The target is bacterial aspartate 1-decarboxylase, the enzyme that makes beta-alanine from aspartate. The site is a patch of strands and loops, edged by a short helix, that mixes polar, charged and hydrophobic side chains.

Target sequence: MFRTMLNSKIHRATVTQADLHYVGSVTIDADLMAAADLLPGEQVTIVDINNGARLETYAISGPAGSGIIGINGAAARLVHPGDLVIIISYGIMDDAEARRHVPKVLFVDAENRIVGQGGDPAAALPGDPSSLRGDVLDPAGARGLGGGA

The starting design is a helical minibinder of 87 residues: RELLLRLFENFQRAYGAYRELRDDPEAKERLARRSYEERGLPFQGERALEALEALDRIAYRFMRALARELPDDPRVQRAAREYRPRR

Here is the predicted structure of the unmutated complex.
């Protein structure tokens, strides 16, 4: 039996460019690709935190250490430079691999520098009060998410 | 190589406009609003302006990294020398 599992996630990366007229893809700093175990040509899912847009495309390498996250092609109509995104890759693995698989979760700062890395998809960046574990609700966020409807 | 030159051209277009408007908040807002409208996206006011300003800190790293990838391009090399980070 094969399972589709989270392979890696780049959490809250800043979109640095949007190019409607280039080939549909996402350009990602090669250092981020290496840390997130992304190969050139690999499919990724991108979720825009600022507006909720969700798209699928493939990754291409940008200059290492540049901080680039470039949204290319028709997808550039869905995002604006400066938006925060989550870049997600999935892997297909057999049942035994899936049970021992540890995904690569990258945390980046506003300049797309790696500031943390882990294998827990629910993890938040330690010591950052604006970053919560995914399994713990922020009391302010819970009120804003309809706790008092 | 073709990707690298395209990235450079996109940066020059975006950064040139931003650089000229750094000290003019009303003009910066007009540019930002127009950029959102051209994409058909809602303009989110102060949040959109803050996001665009944050990109200036990334731009320095981007230009230096791009210049390492294109060591023989005189336009890229000149741009990397002339760009100054904020602060």
């Amino acid at each position: 039996m094969f399972r589709t599992m989270l392979n890696s996630k780049i959490h809250r990366a800043t979109v640095t460019q949007a190019d409607l007229h280039y080939v549909g893809s996402v350009t990602i700093d090669a250092d981020l690709m290496a840390a997130a175990d992304l190969l050139p040509g690999e499919q990724v899912t991108i979720v825009d935190i600022n507006n909720g847009a969700r798209l699928e495309t493939y990754a291409i390498s940008g200059p290492a250490g540049s901080g680039i996250i470039g949204i290319n092609g028709a997808a550039a109509r869905l995002v604006h430079p400066g938006d925060l995104v989550i870049i997600i890759s999935y892997g297909i693995m057999d049942d035994a691999e899936a049970r021992r698989h540890v995904p690569k979760v990258l945390f980046v700062d506003a300049e797309n520098r790696i500031v943390g890395q882990g294998g827990d998809p629910a993890a938040a960046l330690p010591g950052d009060p604006s970053s919560l574990r995914g399994d713990v609700l922020d009391p302010a966020g819970a009120r804003g998410l309809g706790g008092g409807a | 190589r073709e990707l690298l030159l395209r990235l450079f051209e996109n940066f020059q277009r975006a950064y040139g406009a931003y650089r000229e408007l750094r000290d003019d908040p009303e003009a910066k807002e007009r540019l930002a609003r127009r950029s959102y409208e051209e994409r058909g996206l809602p303009f989110q006011g102060e949040r959109a302006l803050e996001a665009l300003e944050a990109l200036d800190r990334i731009a320095y790293r981007f230009m230096r990294a791009l210049a390492r990838e294109l060591p023989d391009d005189p336009r890229v090399q000149r741009a990397a020398r002339e760009y100054r980070p904020r602060r």

Every structure and outcome here comes from prediction, and none has been measured. Each step mutates the working design, meaning the best one so far.

## Step 1: R61->Y

With the starting design as the baseline, R61->Y sharply lowers predicted affinity. In binder helix 3, R61 hydrogen-bonds to the backbone of target G65 and E111, despite the like charge of target R113 nearby. The tyrosine variant cannot be placed reliably, which suggests that arginine's reach and multiple donors matter.

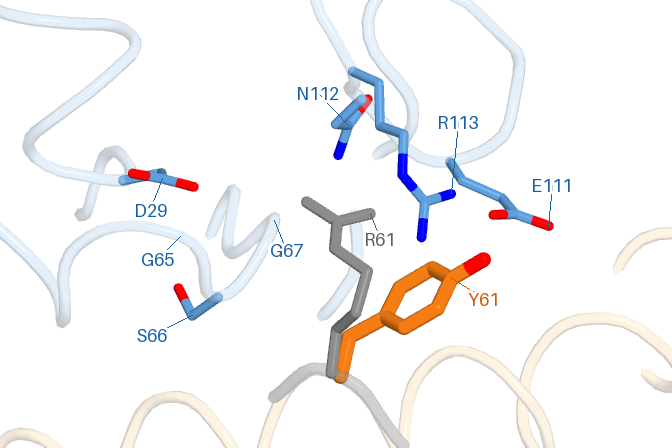
R61->Y laid onto the earlier pose near target G65, E111 and R113, with the old side chain gray, the new one orange and target residues blue. Throughout, dashed lines are the polar contacts of just the one model drawn; a bond that most other predictions lack is treated as absent in the text.

## Step 2: N10->Q

The prediction places N10->Q far below the working design. In helix 1, N10 rests against target D19. Glutamine offers the same amide one carbon farther out, yet no dependable pose emerges, so the extra length may be the problem.

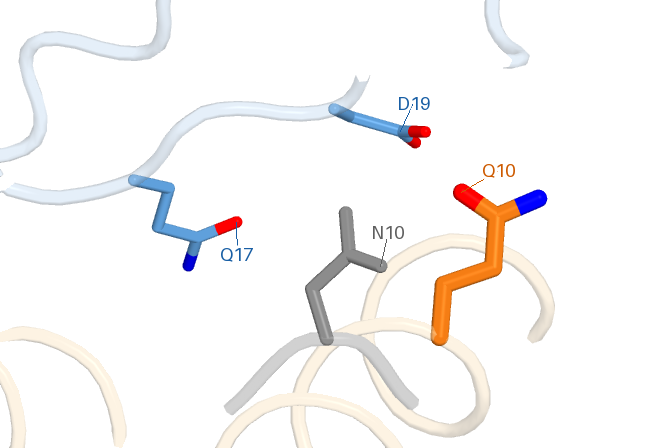
N10->Q laid onto the earlier pose, with target Q17 and D19.

## Step 3: L7->E/L52->I/E69->M

It would seem that L7->E/L52->I/E69->M leaves predicted affinity lower. In helix 1, E7 trades leucine's packing on target T27 and I68 for a hydrogen bond to target Y22, and binder L3 and L4 lose their packing. Position 52 stays off the interface, and M69 still meets target P63. Charge at a hydrophobic contact is a plausible culprit, though it isn't tested alone.

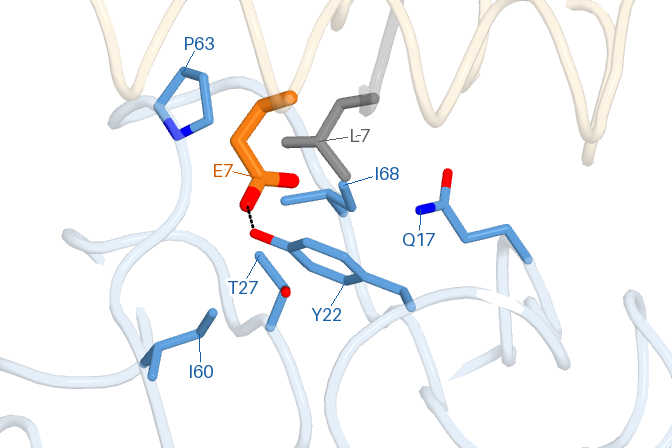
L7->E among target Y22, T27, P63 and I68.

## Step 4: S35->N

For S35->N, the affinity prediction comes back about flat. This helix 2 serine only grazes target H80, and asparagine just brushes target N50 and D83. One marginal contact replaces another, and serine stays.

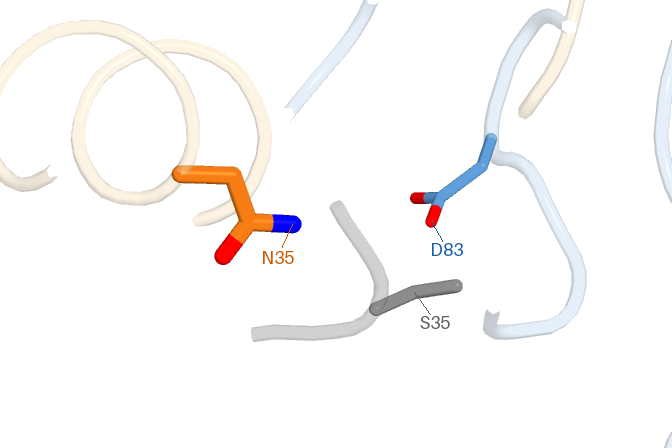
S35->N near target D83, with the old binder laid onto the new pose.

## Step 5: R61->H

Relative to the working design, R61->H greatly reduces predicted affinity. As with tyrosine, the model finds no convincing placement. A short imidazole presumably cannot bridge the backbone of target G65 and E111 as arginine does.

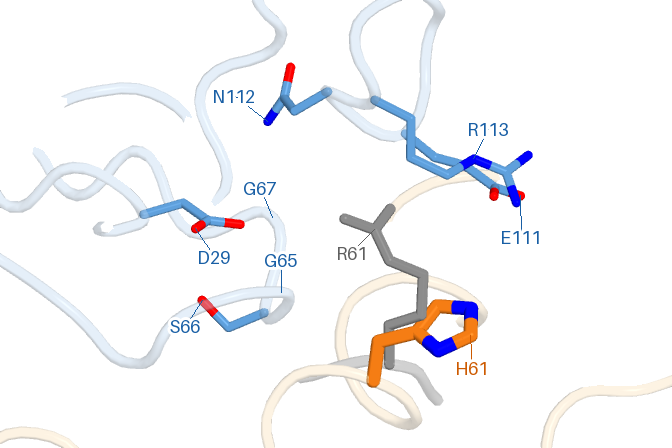
R61->H with target G65, E111 and R113.

## Step 6: A14->N

Modelling puts A14->N above the working design, and it is carried forward. In helix 1, alanine has no lasting target contact, while asparagine lightly touches target A18. Elsewhere, binder R47 picks up target R12 and the backbone of target V108, and binder A51 meets target T14. The benefit may be indirect, since the new side chain does so little.

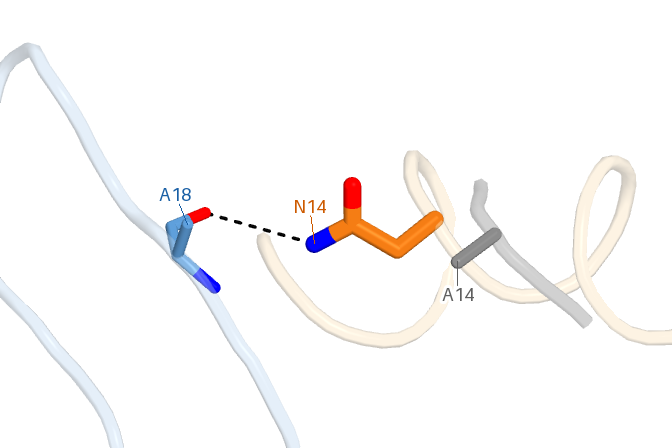
A14->N beside target A18.

## Step 7: Q12->D

Q12->D appears to leave predicted affinity lower. Neither side chain at this helix 1 position holds onto the target, although binder R47 loses its backbone hydrogen bonds. Local contacts don't explain the drop; aspartate's poor helix propensity might.

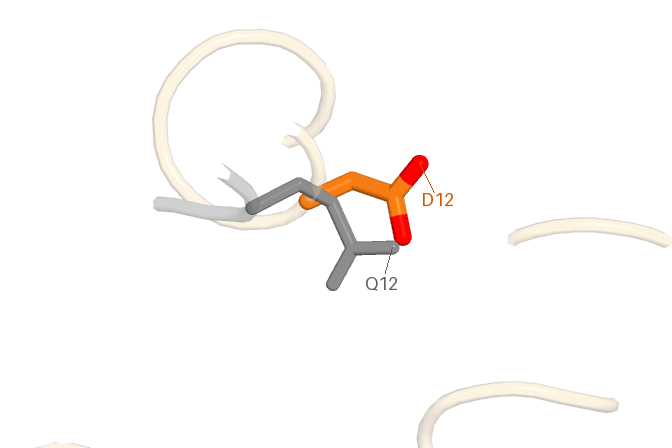
Q12->D, with no target residue close enough to draw.

## Step 8: F62->N

The computed affinity for F62->N is down. In helix 3, phenylalanine covers target P63, S66 and I68, while asparagine retains only S66. A small polar group likely leaves that hydrophobic surface poorly covered.

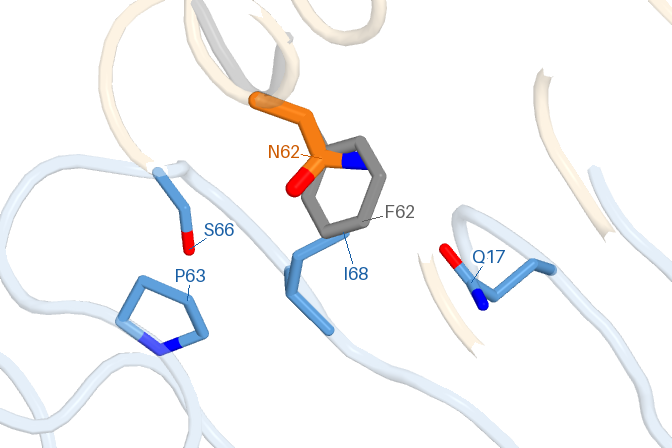
F62->N with target P63, S66 and I68.

## Step 9: R47->Y

R47->Y keeps predicted affinity near baseline and is not adopted. In helix 3, tyrosine still lies against target R12 but gives up arginine's backbone hydrogen bonds to target R12 and V108. Relief of the like-charge pairing, plus new helix 2 contacts with target H80, may compensate.

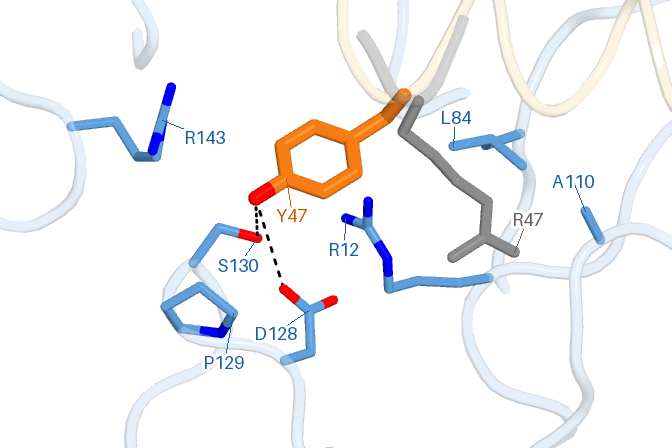
R47->Y near target R12, L84 and A110.

## Step 10: A51->G/A54->R/F62->I

The model ranks A51->G/A54->R/F62->I far above the working design, so all three helix 3 mutations are kept. Where A54 simply packs on target A110 and E111, R54 hydrogen-bonds to target T14 and the backbone of target G82, and lies against target L84 and A110. G51 gives up alanine's contact with target T14, perhaps making room. I62 keeps target I68, trading target P63 and S66 for T16. The whole pose shifts, so this step cannot apportion credit.

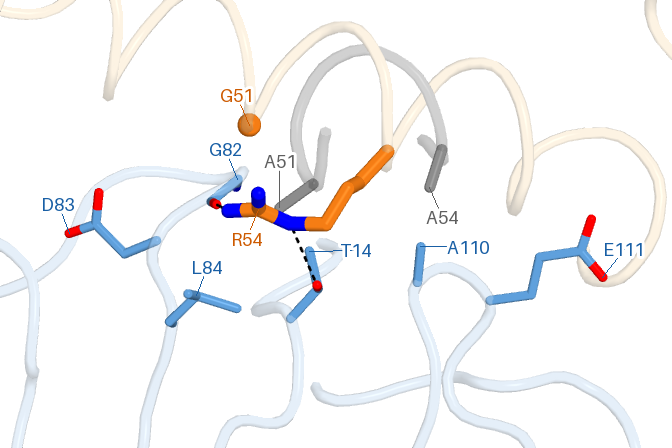
A54->R and A51->G with target T14, G82, L84 and A110.

## Step 11: I62->M

It looks as though I62->M leaves predicted affinity about where it was. Both side chains pack on target T16 and I68, so hydrophobic cover seems to matter more than exact shape. Isoleucine stays.

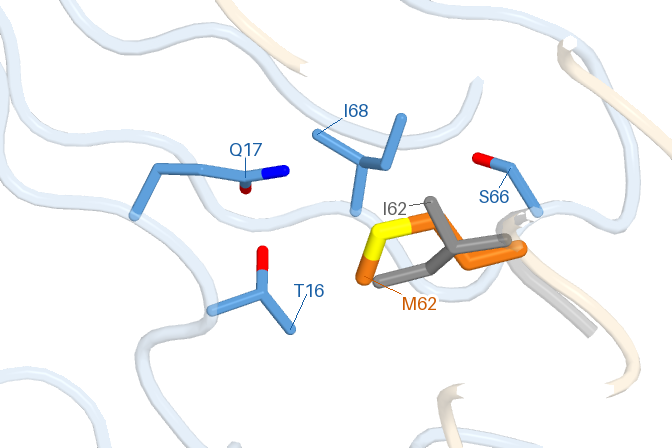
I62->M with target T16 and I68.

## Step 12: N10->S

For N10->S, predicted affinity is up, and serine joins the working design. Asparagine hydrogen-bonds to the backbone of target A18 and only leans on target D19. Serine bonds to D19 directly and packs on target Y22, while the salt bridge to D19 passes from binder R6 to R13. A short hydroxyl seems to suit this carboxylate, consistent with the longer glutamine's poor showing.

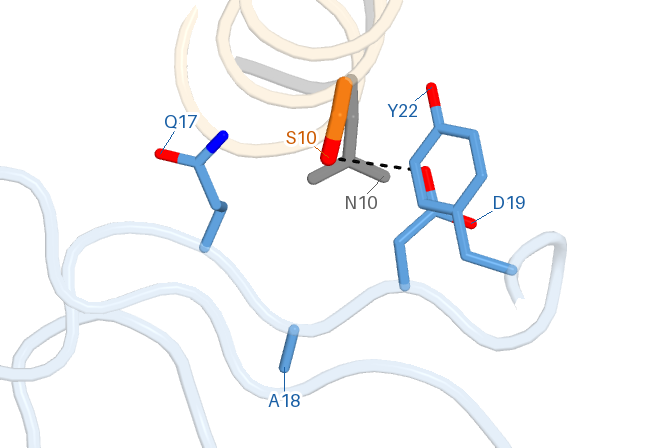
N10->S among target A18, D19 and Y22.

## Step 13: L7->F/F11->R/R39->K

Against the current baseline, L7->F/F11->R/R39->K cuts predicted affinity steeply. F7 keeps target T27 but loses target P63. In the same helix, R11 replaces phenylalanine's packing on target T16 and Q17 with a hydrogen bond to T16's backbone. In helix 2, K39 bonds to the backbone of target A76 and V79 instead of A18. Binder S10 also lets go of target D19. No single mutation can be blamed.

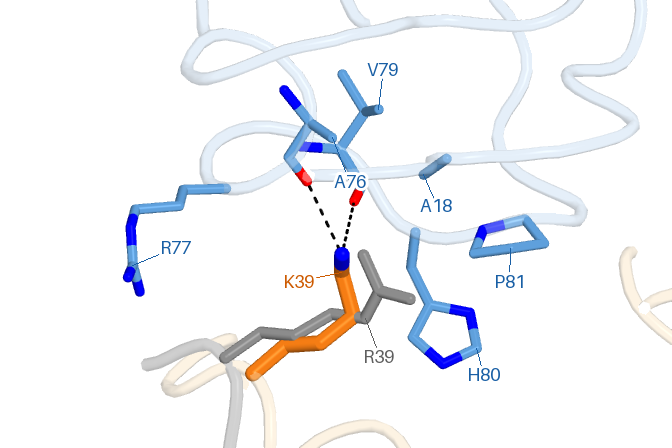
R39->K with target A18, A76, V79 and H80.

## Step 14: R54->Q

The calculation places R54->Q far below the working design. Glutamine retains only the contact with target A110, losing the hydrogen bonds to target T14 and G82 and the packing on target L84. This isolates R54 as important in the current pose, probably for its length and its donors.

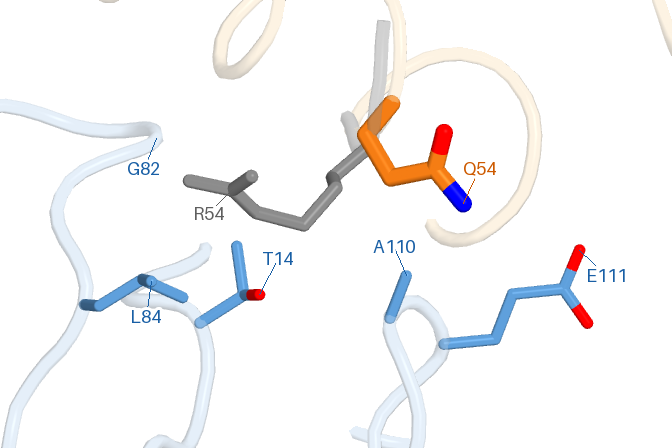
R54->Q with target T14, G82, L84 and A110.

## Step 15: S10->T/Q12->E/Y60->P

S10->T/Q12->E/Y60->P seems to leave predicted affinity essentially unchanged, and none is kept. Threonine preserves the hydrogen bond to target D19, while positions 12 and 60 make no stable target contact before or after. Proline usually disrupts helices, so its apparent tolerance in helix 3 deserves caution.

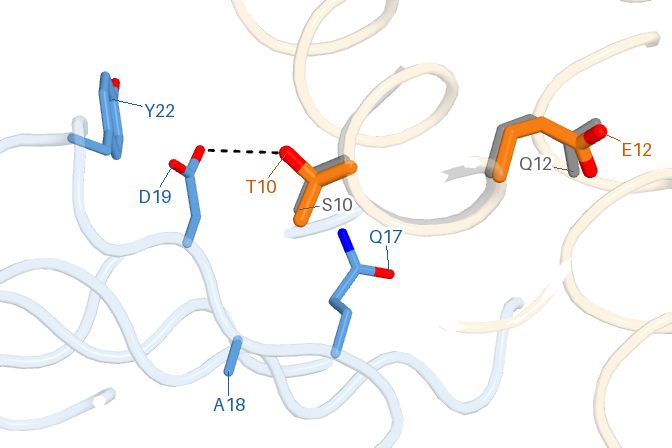
S10->T and Q12->E, with target Q17, D19 and Y22.

## Step 16: A65->G

The affinity forecast for A65->G is roughly flat. In helix 3, alanine rests on target S66, whereas glycine only skims target P63 and S66. The methyl group apparently adds little, and alanine remains.

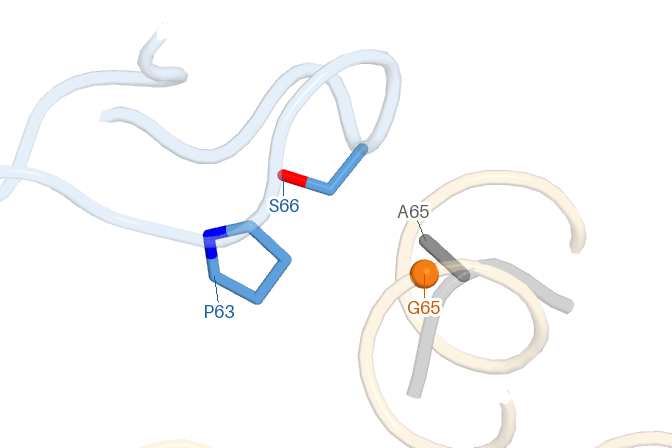
A65->G near target P63 and S66.

## Step 17: L7->Y

Compared with the working design, L7->Y lowers predicted affinity. Leucine packs on target T27 and P63, with a backbone hydrogen bond to target Q17. Tyrosine instead bonds to target T16 and packs on target Q17 and I68, while binder F11 and N14 lose contacts. The ring may disturb helix 1's seating; every variant replacing L7 has fared worse.

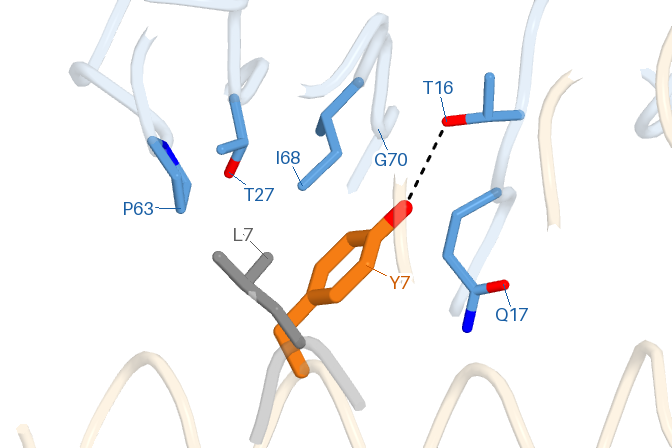
L7->Y among target T16, Q17, T27, P63 and I68.

## Step 18: Y18->W

In the prediction, Y18->W lands below the working design. This helix 1 tyrosine only grazes target H80, and tryptophan makes no persistent contact. Binder F11, N14 and R54 each lose some packing, so the larger ring may act indirectly.

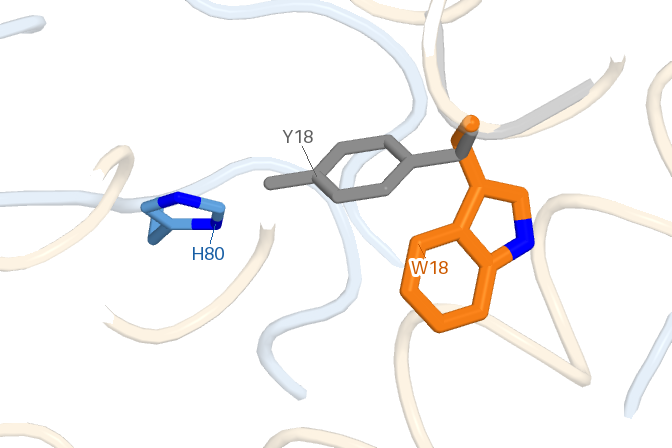
Y18->W near target H80.

## Step 19: S10->T/N14->Q/I62->M

It would seem that S10->T/N14->Q/I62->M leaves predicted affinity about level, so none is adopted. T10 still bonds to target D19. Q14 preserves the backbone hydrogen bond to target A18 and the packing on target P81 that N14 now makes. M62 still covers target T16 and I68. Each likely does its predecessor's job.

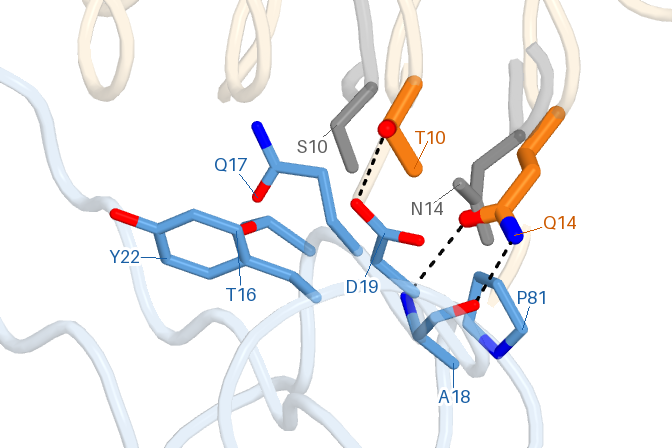
N14->Q and S10->T with target A18, D19 and P81.

## The final design

The best design comes from step 12 and carries N10->S/A14->N/A51->G/A54->R/F62->I. It is predicted to bind far better than the start, with a confidently modelled interface.

Final sequence: RELLLRLFESFQRNYGAYRELRDDPEAKERLARRSYEERGLPFQGERALEGLERLDRIAYRIMRALARELPDDPRVQRAAREYRPRR

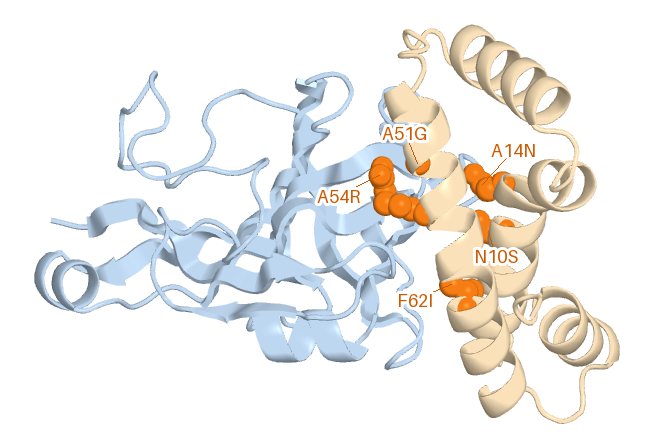
The whole final complex, target pale blue and binder pale orange, with side chains that differ from the start as orange spheres.

## What this target wants

The predictions favor two arginines on binder helix 3. R54 reaches target T14 and the backbone of G82. R61 bonds to the backbone of target G65, E111 and N112, and forms a salt bridge with target D29. Binder position 62 needs a hydrophobic side chain, such as isoleucine or methionine, over target T16 and I68.

On helix 1, they favor leucine at 7 against target T27 and P63, serine or threonine at 10 facing target D19, and an amide at 14 near target A18. Binder F11 packs on target T16 and Q17, and S35, Y36, R39 and L41 gather around target H80, though their individual worth is less clear. Binder positions 35, 47 and 65 each tolerate the one substitution tried.

The models argue against rings at binder position 61, glutamine at 54 or 10, asparagine at 62 and tyrosine at 7. Even away from close contact, aspartate at 12 and tryptophan at 18 lower predicted affinity.